The starting design is a 63-residue minibinder modelled against a P-loop NTPase fold protein from Enterobacteriaceae, possibly a single domain of it.

Target: YLQKIIQLSFKLPRPEAFDLRNEFRQRAEELYQQINNQPQDSGMARDLAAVTDTYGAALSTPREIHQAINSLIFLYPGMRDFVYFPDLCLLQLIRVKNPALYDWAEHYLTERSVIETGQGMLSDREKADFRKGLIRCMKMLRASNADSYLSLAEWTPGISGHDDEHLNLFEPVSEDFRHIQTTDKRLSSLTHW

Starting design: RSRFRLFRLMLPVRTYEWAAYFRRAGRSLRREARRTFAHFARLAERLGDRRLLEFVRRLAAES

Co-folded model of the target and the binder:
């Protein structure tokens, strides 16, 4: 008796995840071409592919793609002379996928700028609330590890520490801010967070 | 070292979004717009980021 029925393991293939990455990349490349009237050079194309491969795997829905692309459509025409396009794409993917961390970081940088310009001070309770908020975000991202905290400290002024217990915020930064020459470097590294 | 990458990536985006907001608000928020862009310009100066400072000043002039 020949077994004609093999149990069909009907798993949905993950073509929508692959399709979502390709859709984001294609639409981003189209936007770049529309705004600049030329295609990306090969270096930029490699960097954009790295961004989509790294963060495209985290995208789960067409809505997330639309949100990221709509943000780029709004931002890039007015910012094209200032930003490196793959870095802007990366930032919009972070904002769509990790809105809590993005909101925390934006709020932290706002309050820090108030302190640095002499327009205010934070109480110990307010500083503790920022610390708790960051720890929560890092746990949600499964990024409560030394590499992730050290990477965040490279991105964000006034942060130090390698774990939840040693995390410090609002630390003074070097008085030589004006002499830092890293502003022209591209953010194509895969360890941004 | 790529110092302050997150800040350097977020600040131009935030400044641009504020410029768009103030453009939509028109004259009713002109004083608040000037204060906001002056604040971002001072921060760009403290960072030593000439490109960011020029960007902030351009947006302020267009708002």
């Amino acid at each position: 008796y020949l077994q004609k029925i093999i149990q069909l393991s009907f798993k949905l293939p993950r073509p929508e995840a692959f399709d979502l990455r390709n859709e984001f990349r294609q639409r981003a490349e189209e936007l770049y071409q529309q705004i600049n009237n030329q295609p990306q050079d090969s270096g930029m194309a490699r960097d954009l592919a790295a961004v989509t491969d790294t963060y495209g795997a985290a995208l789960s829905t067409p809505r997330e793609i639309h949100q990221a692309i709509n943000s780029l459509i709004f931002l890039y025409p007015g910012m094209r002379d200032f930003v490196y396009f793959p870095d802007l794409c990366l930032l919009q993917l972070i904002r769509v996928k990790n809105p809590a961390l993005y909101d925390w970081a934006e709020h932290y940088l706002t309050e820090r700028s108030v302190i640095e310009t002499g327009q205010g001070m934070l109480s110990d309770r307010e500083k503790a609330d920022f610390r708790k908020g960051l720890i929560r975000c890092m746990k949600m991202l499964r990024a409560s590890n030394a590499d992730s905290y050290l990477s965040l400290a490279e991105w964000t002024p006034g942060i130090s520490g390698h774990d939840d217990e040693h995390l410090n915020l609002f630390e003074p930064v070097s008085e030589d801010f004006r002499h830092i020459q890293t502003t022209d470097k591209r953010l194509s590294s895969l360890t941004h967070w | 070292r790529s110092r302050f990458r997150l800040f350097r990536l977020m600040l131009p985006v935030r400044t641009y979004e504020w410029a768009a907001y103030f453009r939509r608000a028109g004259r009713s928020l002109r004083r608040e717009a000037r204060r906001t862009f002056a604040h971002f310009a001072r921060l760009a100066e403290r960072l030593g980021d000439r490109r960011l400072l020029e960007f902030v000043r351009r947006l302020a002039a267009e708002s």

Structures and outcomes are all computed, with each effect on binding read from a predicted complex and none measured.

The binder's first helix makes most of the contacts. Its Leu9, Met10 and Val13 gather around target Leu91, while its Tyr16 lies across target Phe74, Leu75, Gly78 and Met79. Binder Arg14 and Glu17 form salt bridges to target Glu106 and Arg95, respectively. From the third helix, binder Arg51, Leu52 and Phe55 meet target Phe82. Each mutant is compared with the incumbent, the best design so far.

## Mutant 1

Leu6→Phe and Met10→Phe change a residue that grazes target Trp155 and one that rests against target Leu91, Tyr102 and Ala105. The mutant is predicted to bind less strongly than the incumbent and is dropped. In a shifted pose, Phe6 meets target Leu90, Ile94 and Trp155, and Phe10 adds Glu106 and Leu109. These broader contacts do not explain the loss.

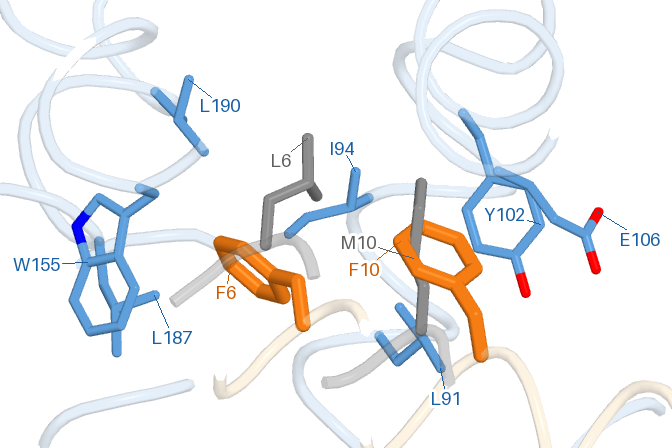
Met10→Phe and Leu6→Phe near target Leu91, Tyr102 and Trp155, with old side chains gray, new ones orange and target residues blue. Only one of the repeated predictions is pictured each time, with dashes for its possible hydrogen bonds; only those that persist from model to model count as bonds in the text.

## Mutant 2

Arg3→Pro, Leu6→Phe and Phe7→His replace light contacts with target Glu154 and Trp155 and a firmer one with Leu109, respectively. Predicted affinity is sharply reduced. The binder cannot be placed reliably, so there are no new contacts to interpret.

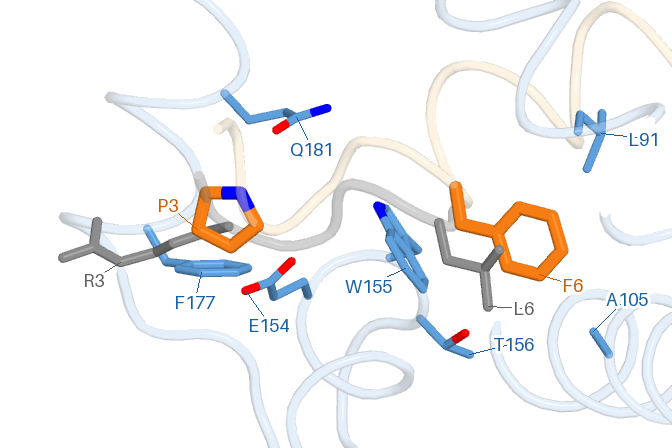
Arg3→Pro and Leu6→Phe with target Glu154, Trp155 and Phe177.

## Mutant 3

Leu9→Met alters a contact with target Asp87 and Leu91, while Glu45→Trp and Asp49→Gln change residues with no lasting target contact. As a result, much of the computed affinity is lost. The docking is uncertain, and the cause could lie at the interface or in the binder's own fold.

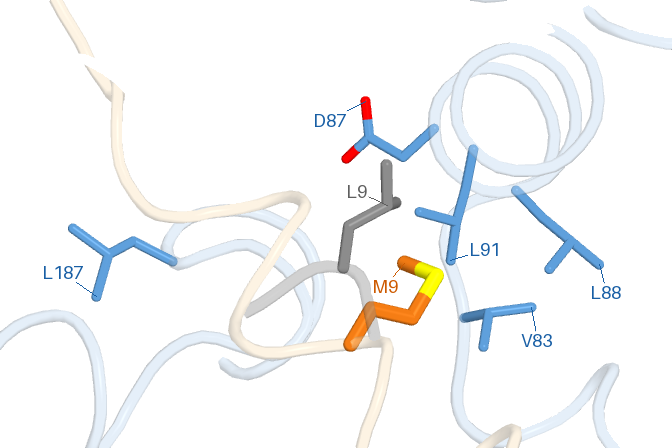
Leu9→Met with target Asp87, Leu88 and Leu91.

## Mutant 4

Phe7→Tyr, Glu17→Asp and Leu43→Ile act on the binder's contacts with target Leu109, Arg95 and Ser113, respectively. The predicted complex is far looser than the incumbent's. No dependable pose emerges, although each mutation is chemically modest. Aspartate and isoleucine both favor helices less than the residues they replace, which may contribute.

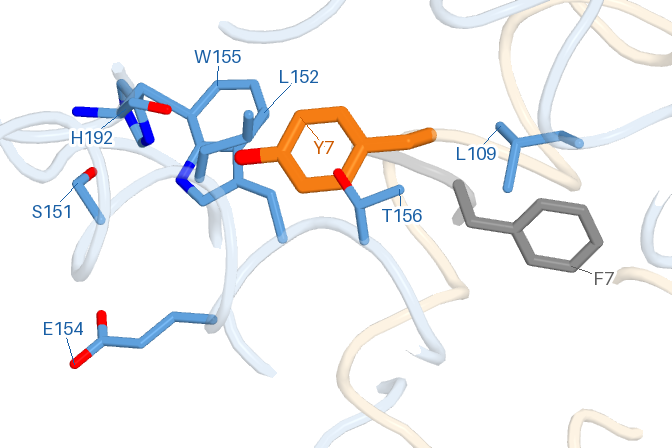
Phe7→Tyr, overlaid on the incumbent's pose, with target Leu109 and Trp155.

## Mutant 5

Phe7→Tyr returns with Leu9→Trp, enlarging the side chains that touch target Leu109 and the Asp87/Leu91 pair. This makes for a much worse predicted binder, with no settled position. Tryptophan may be too bulky here, but its effect cannot be separated from the tyrosine's.

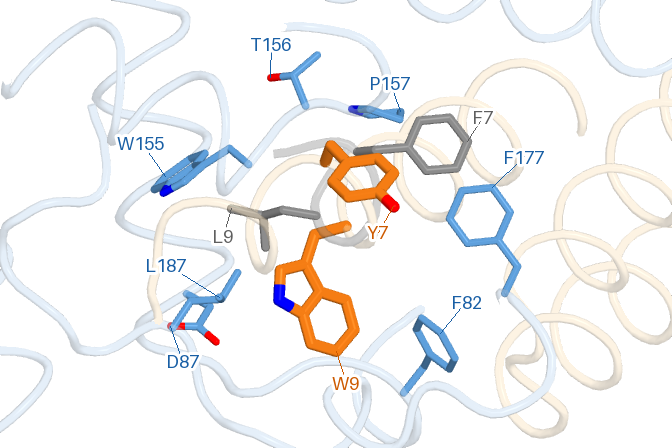
Leu9→Trp and Phe7→Tyr, overlaid on the incumbent's pose, with target Phe82, Asp87 and Trp155.

## Mutant 6

Arg3→Lys changes the residue brushing target Glu154, and Glu17→Ala removes a carboxylate paired with target Arg95 but also close to Glu106. Under these mutations, modelled affinity goes down steeply. The binder moves, Lys3 makes a backbone-to-backbone hydrogen bond with target Thr156, and Ala17 only skims Phe74. Losing the salt bridge is a plausible cause, though it is not tested alone.

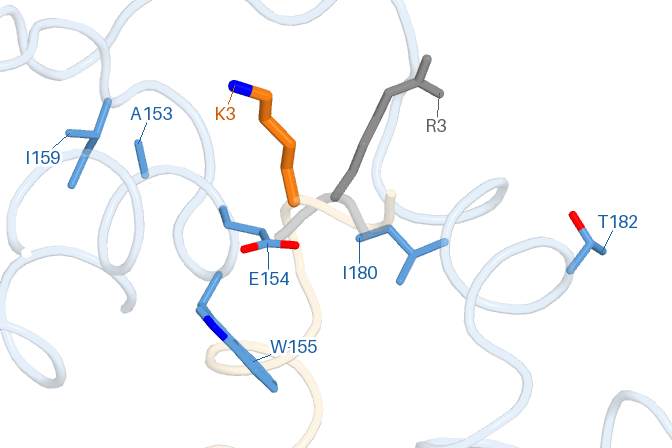
Arg3→Lys with target Glu154 and Trp155.

## Mutant 7

Leu6→Ser puts a small polar group where leucine grazes target Trp155, and Arg14→Lys shortens the partner of target Glu106. The mutant seems, by prediction, to bind far less strongly. Its placement is unresolved. Serine offers little nonpolar surface and lysine fewer hydrogen bonds than arginine, so either could matter.

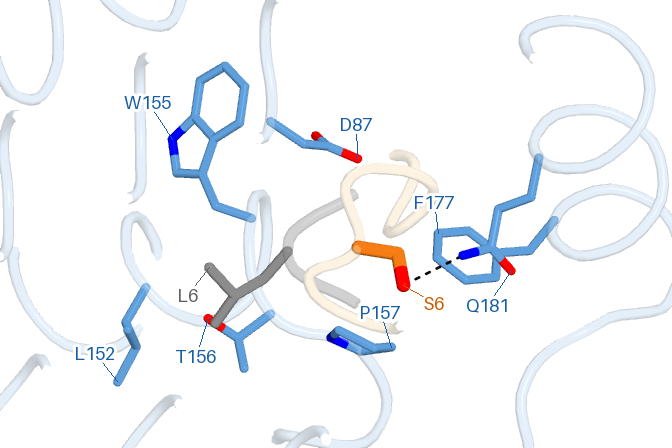
Leu6→Ser with target Asp87, Trp155 and Pro157.

## Mutant 8

Leu6→Phe and Leu9→Met revisit the residues by target Trp155 and Asp87/Leu91, while Arg42→Glu reverses a charge at the fringe of target Thr117 and Gln119. Expected affinity is greatly reduced. With no trustworthy complex to inspect, the cause stays open.

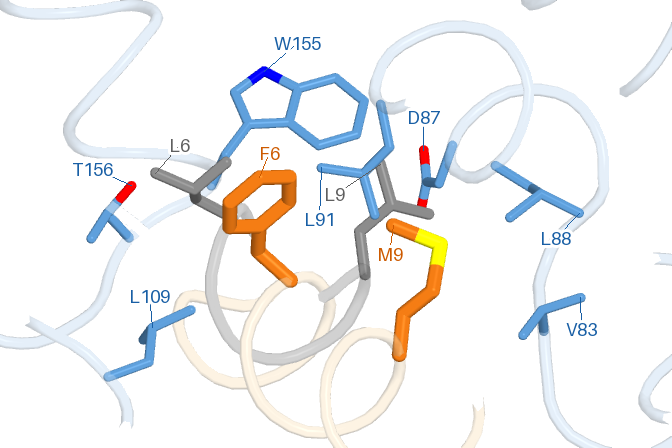
Leu9→Met and Leu6→Phe with target Asp87, Leu91 and Trp155.

## Mutant 9

Phe4→Ile removes a ring from target Pro157 and Phe177, Leu6→Met changes the light Trp155 contact, and Met10→Lys introduces a charge at the Leu91/Tyr102/Ala105 patch. Predicted affinity is largely lost, along with any clear binding mode. Burying lysine in that mostly nonpolar patch would probably be costly.

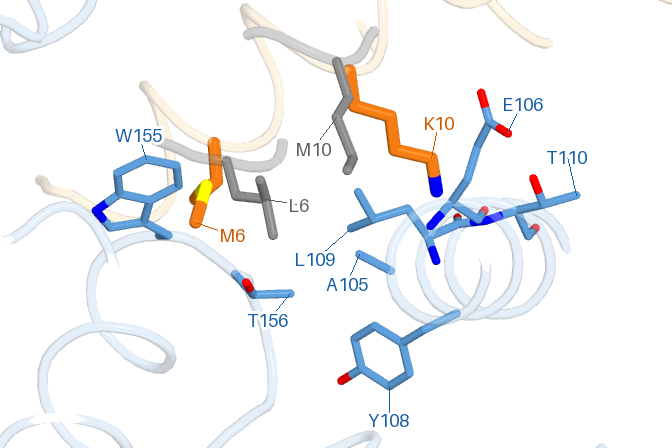
Leu6→Met and Met10→Lys, overlaid on the incumbent's pose, with target Ala105, Leu109 and Trp155.

## Mutant 10

Phe7→Leu trims the side chain against target Leu109, and Gly48→Phe changes a loop residue with no regular target contact. The modelled complex is likely much looser, and its geometry is uncertain. Glycine allows turns that phenylalanine resists, so the binder's own shape may suffer.

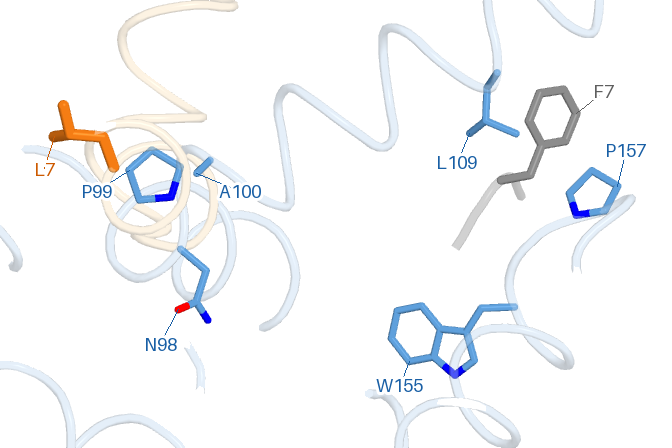
Phe7→Leu, overlaid on the incumbent's pose, with target Leu109 and Trp155.

## Mutant 11

Leu6→Gln and Pro12→Asp place polar groups where the binder brushes target Trp155 and leans on Phe82. Together they make for a far worse predicted binder. No convincing pose is found, perhaps because these side chains are poor partners for aromatic rings.

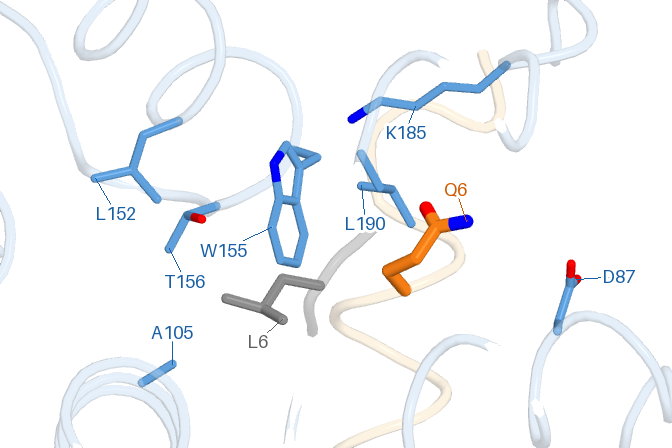
Leu6→Gln with target Asp87 and Trp155.

## Mutant 12

Arg5→Asn and Leu6→Lys replace a close and a glancing contact with target Trp155, and Leu9→Phe enlarges the residue at Asp87 and Leu91. Computed affinity goes down heavily, and the binder's position is indeterminate. Every mutant altering Leu9 so far has fared badly, though always with other mutations present.

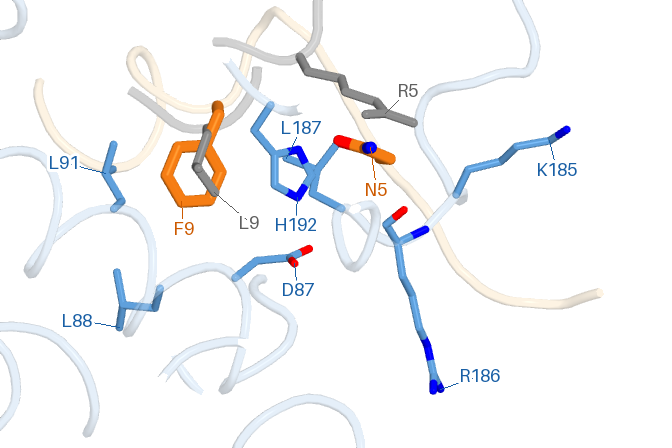
Arg5→Asn and Leu9→Phe, overlaid on the incumbent's pose, with target Asp87, Leu88 and Leu91.

## Mutant 13

Met10→Phe, at target Leu91, Tyr102 and Ala105, now comes with Pro12→Tyr, at target Phe82. The mutant is predicted to bind more strongly and becomes the incumbent, carrying both mutations forward.

Phe10 keeps methionine's partners and adds target Glu106, Leu109 and Trp155, while Tyr12 covers Phe82 and Val83. As the pose adjusts, binder Leu9 gains target Leu88, binder Glu54 reaches Phe82, and binder Arg5 leaves Trp155. The rings probably cover these nonpolar surfaces better, and removing proline may steady the helix. Phe10 also appears in mutant 1, so it does not guarantee a gain.

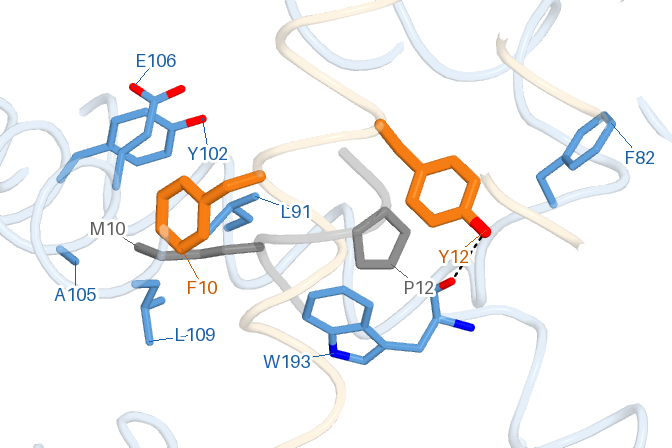
Met10→Phe and Pro12→Tyr with target Phe82, Leu91, Tyr102 and Leu109.

## Mutant 14

Leu6→Gln changes a residue now nestled against target Asp87, Leu90 and Trp155. It comes with Tyr16→Leu, where tyrosine spans target Phe74, Leu75, Gly78 and Met79 and hydrogen-bonds to the Phe74 backbone, and Glu17→Asp, opposite target Arg95. Predicted affinity is severely reduced.

In a displaced pose, Gln6 hydrogen-bonds to the backbone of target Phe82 and Tyr84, and binder Phe4 leaves Pro157 for Asp87, Leu90 and Leu91. Leu16 lacks the Leu75 contact and the hydrogen bond, while Asp17 keeps the salt bridge. Lost nonpolar contact at positions 6 and 16 is a likely cost.

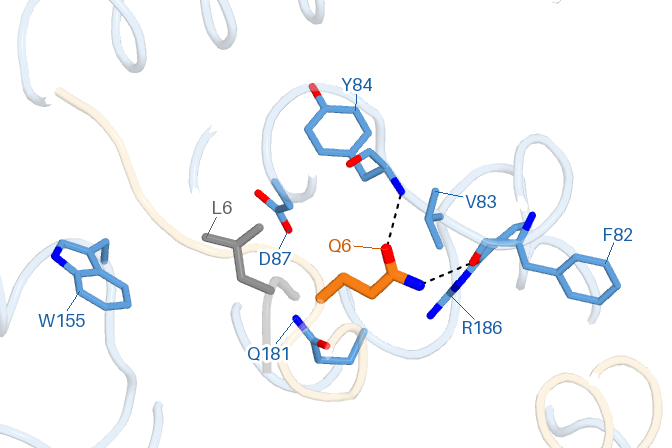
Leu6→Gln with target Phe82, Val83, Tyr84 and Asp87.

## Mutant 15

Phe4→Pro removes the ring at target Pro157 and Phe177. Val13→Asp puts a charge against target Leu75 and Met79, and Arg14→Glu reverses one that pairs with Glu106 and lies near Arg95. Much of the expected affinity is lost, and no reliable pose remains. A buried carboxylate and repulsion from Glu106 are both plausible causes.

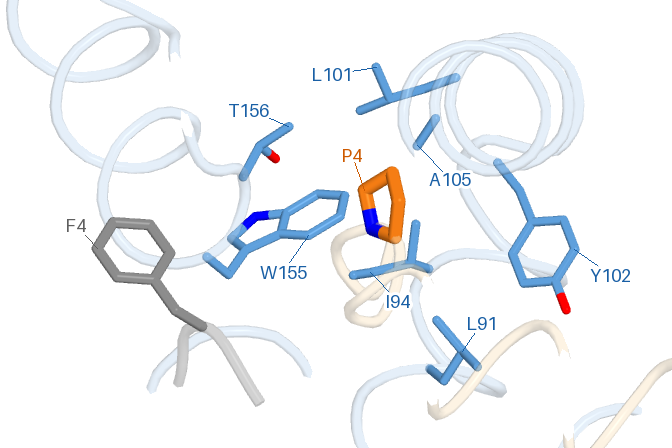
Phe4→Pro, overlaid on the incumbent's pose, with target Leu91, Tyr102 and Trp155.

## Mutant 16

Arg3→Pro, Leu6→Phe and Phe7→His, the set from mutant 2, now enter the design bearing Phe10 and Tyr12. The old residues contact target Glu154, the Asp87/Leu90/Trp155 patch and Leu109, respectively. The predicted complex is tighter than the incumbent's, and all three mutations are kept.

Pro3 sits against target Pro157 and Val173, Phe6 adds Leu91, and His7 touches Leu109 and Thr110 while hydrogen-bonding to Ser113. With the shift in pose, binder Phe4 trades Pro157 for Ser113 and Glu116, binder Val13 loses Met79, and binder Arg14 gains a salt bridge to Asp103. Since the same set fares badly in the starting design, Phe10 and Tyr12 may seat the helix so that these contacts can form.

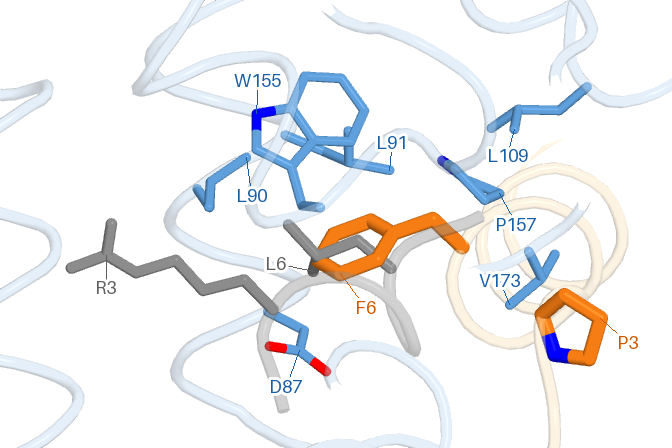
Leu6→Phe and Arg3→Pro with target Leu90, Leu91, Trp155, Pro157 and Val173.

## Mutant 17

Arg14→Lys changes the residue that bridges target Asp103 and Glu106, close to Arg95. Arg27→Gly and Ser63→Ala affect residues without persistent target contacts. The combination makes for a worse predicted binder and is dropped.

Lys14 holds only Glu106, binder Phe6 loses target Leu91, and binder Val13 regains Met79. Arginine's broad guanidinium group probably serves two carboxylates better than lysine's amine, though Gly27 could also weaken the second helix.

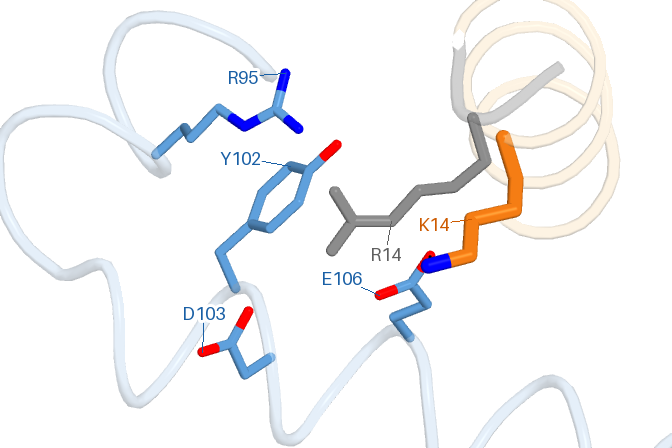
Arg14→Lys with target Arg95, Asp103 and Glu106.

## What the target favors

The best design is mutant 16, which carries Arg3→Pro, Leu6→Phe, Phe7→His, Met10→Phe and Pro12→Tyr. Its interface is modelled with confidence, and its predicted binding is far better than the starting design's.

Final design: RSPFRFHRLFLYVRTYEWAAYFRRAGRSLRREARRTFAHFARLAERLGDRRLLEFVRRLAAES

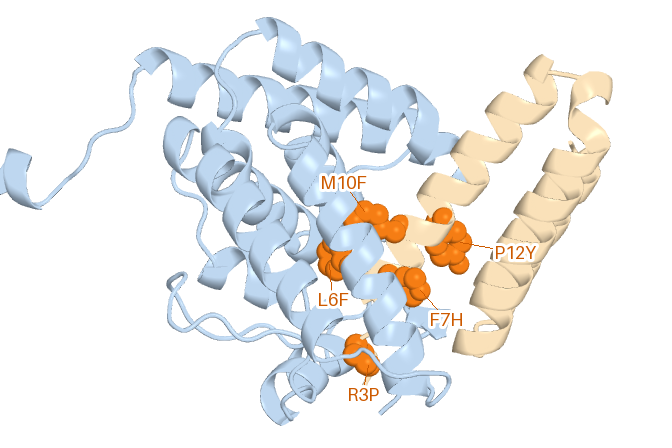
The final complex, with the target pale blue, the binder pale orange and side chains that differ from the start as orange spheres.

The predictions favor a first helix that covers the nonpolar surface around target Leu91 with binder Phe6, Leu9 and Phe10. Further along, they favor binder Tyr12 at target Phe82 and Val83, Val13 at Leu75, and Tyr16 across Phe74 and Met79, supported by binder Phe55 at Met79 and Phe82. Near the binder's N-terminus, Pro3 fits target Pro157 and Val173, and His7 supplies both a ring for Leu109 and a hydrogen bond for Ser113.

Charges are favored where they find partners: binder Arg5 with target Asp87, Arg14 with Asp103 and Glu106, and Glu17 with Arg95.

The predictions argue against polar or charged residues at binder positions 6, 10 and 13, aspartate at 12, and replacing Leu9, Arg14, Tyr16 or Glu17. These all come from combined mutations, so no single one is proven responsible. Background matters too, since the set at positions 3, 6 and 7 improves predicted binding only once Phe10 and Tyr12 are in place.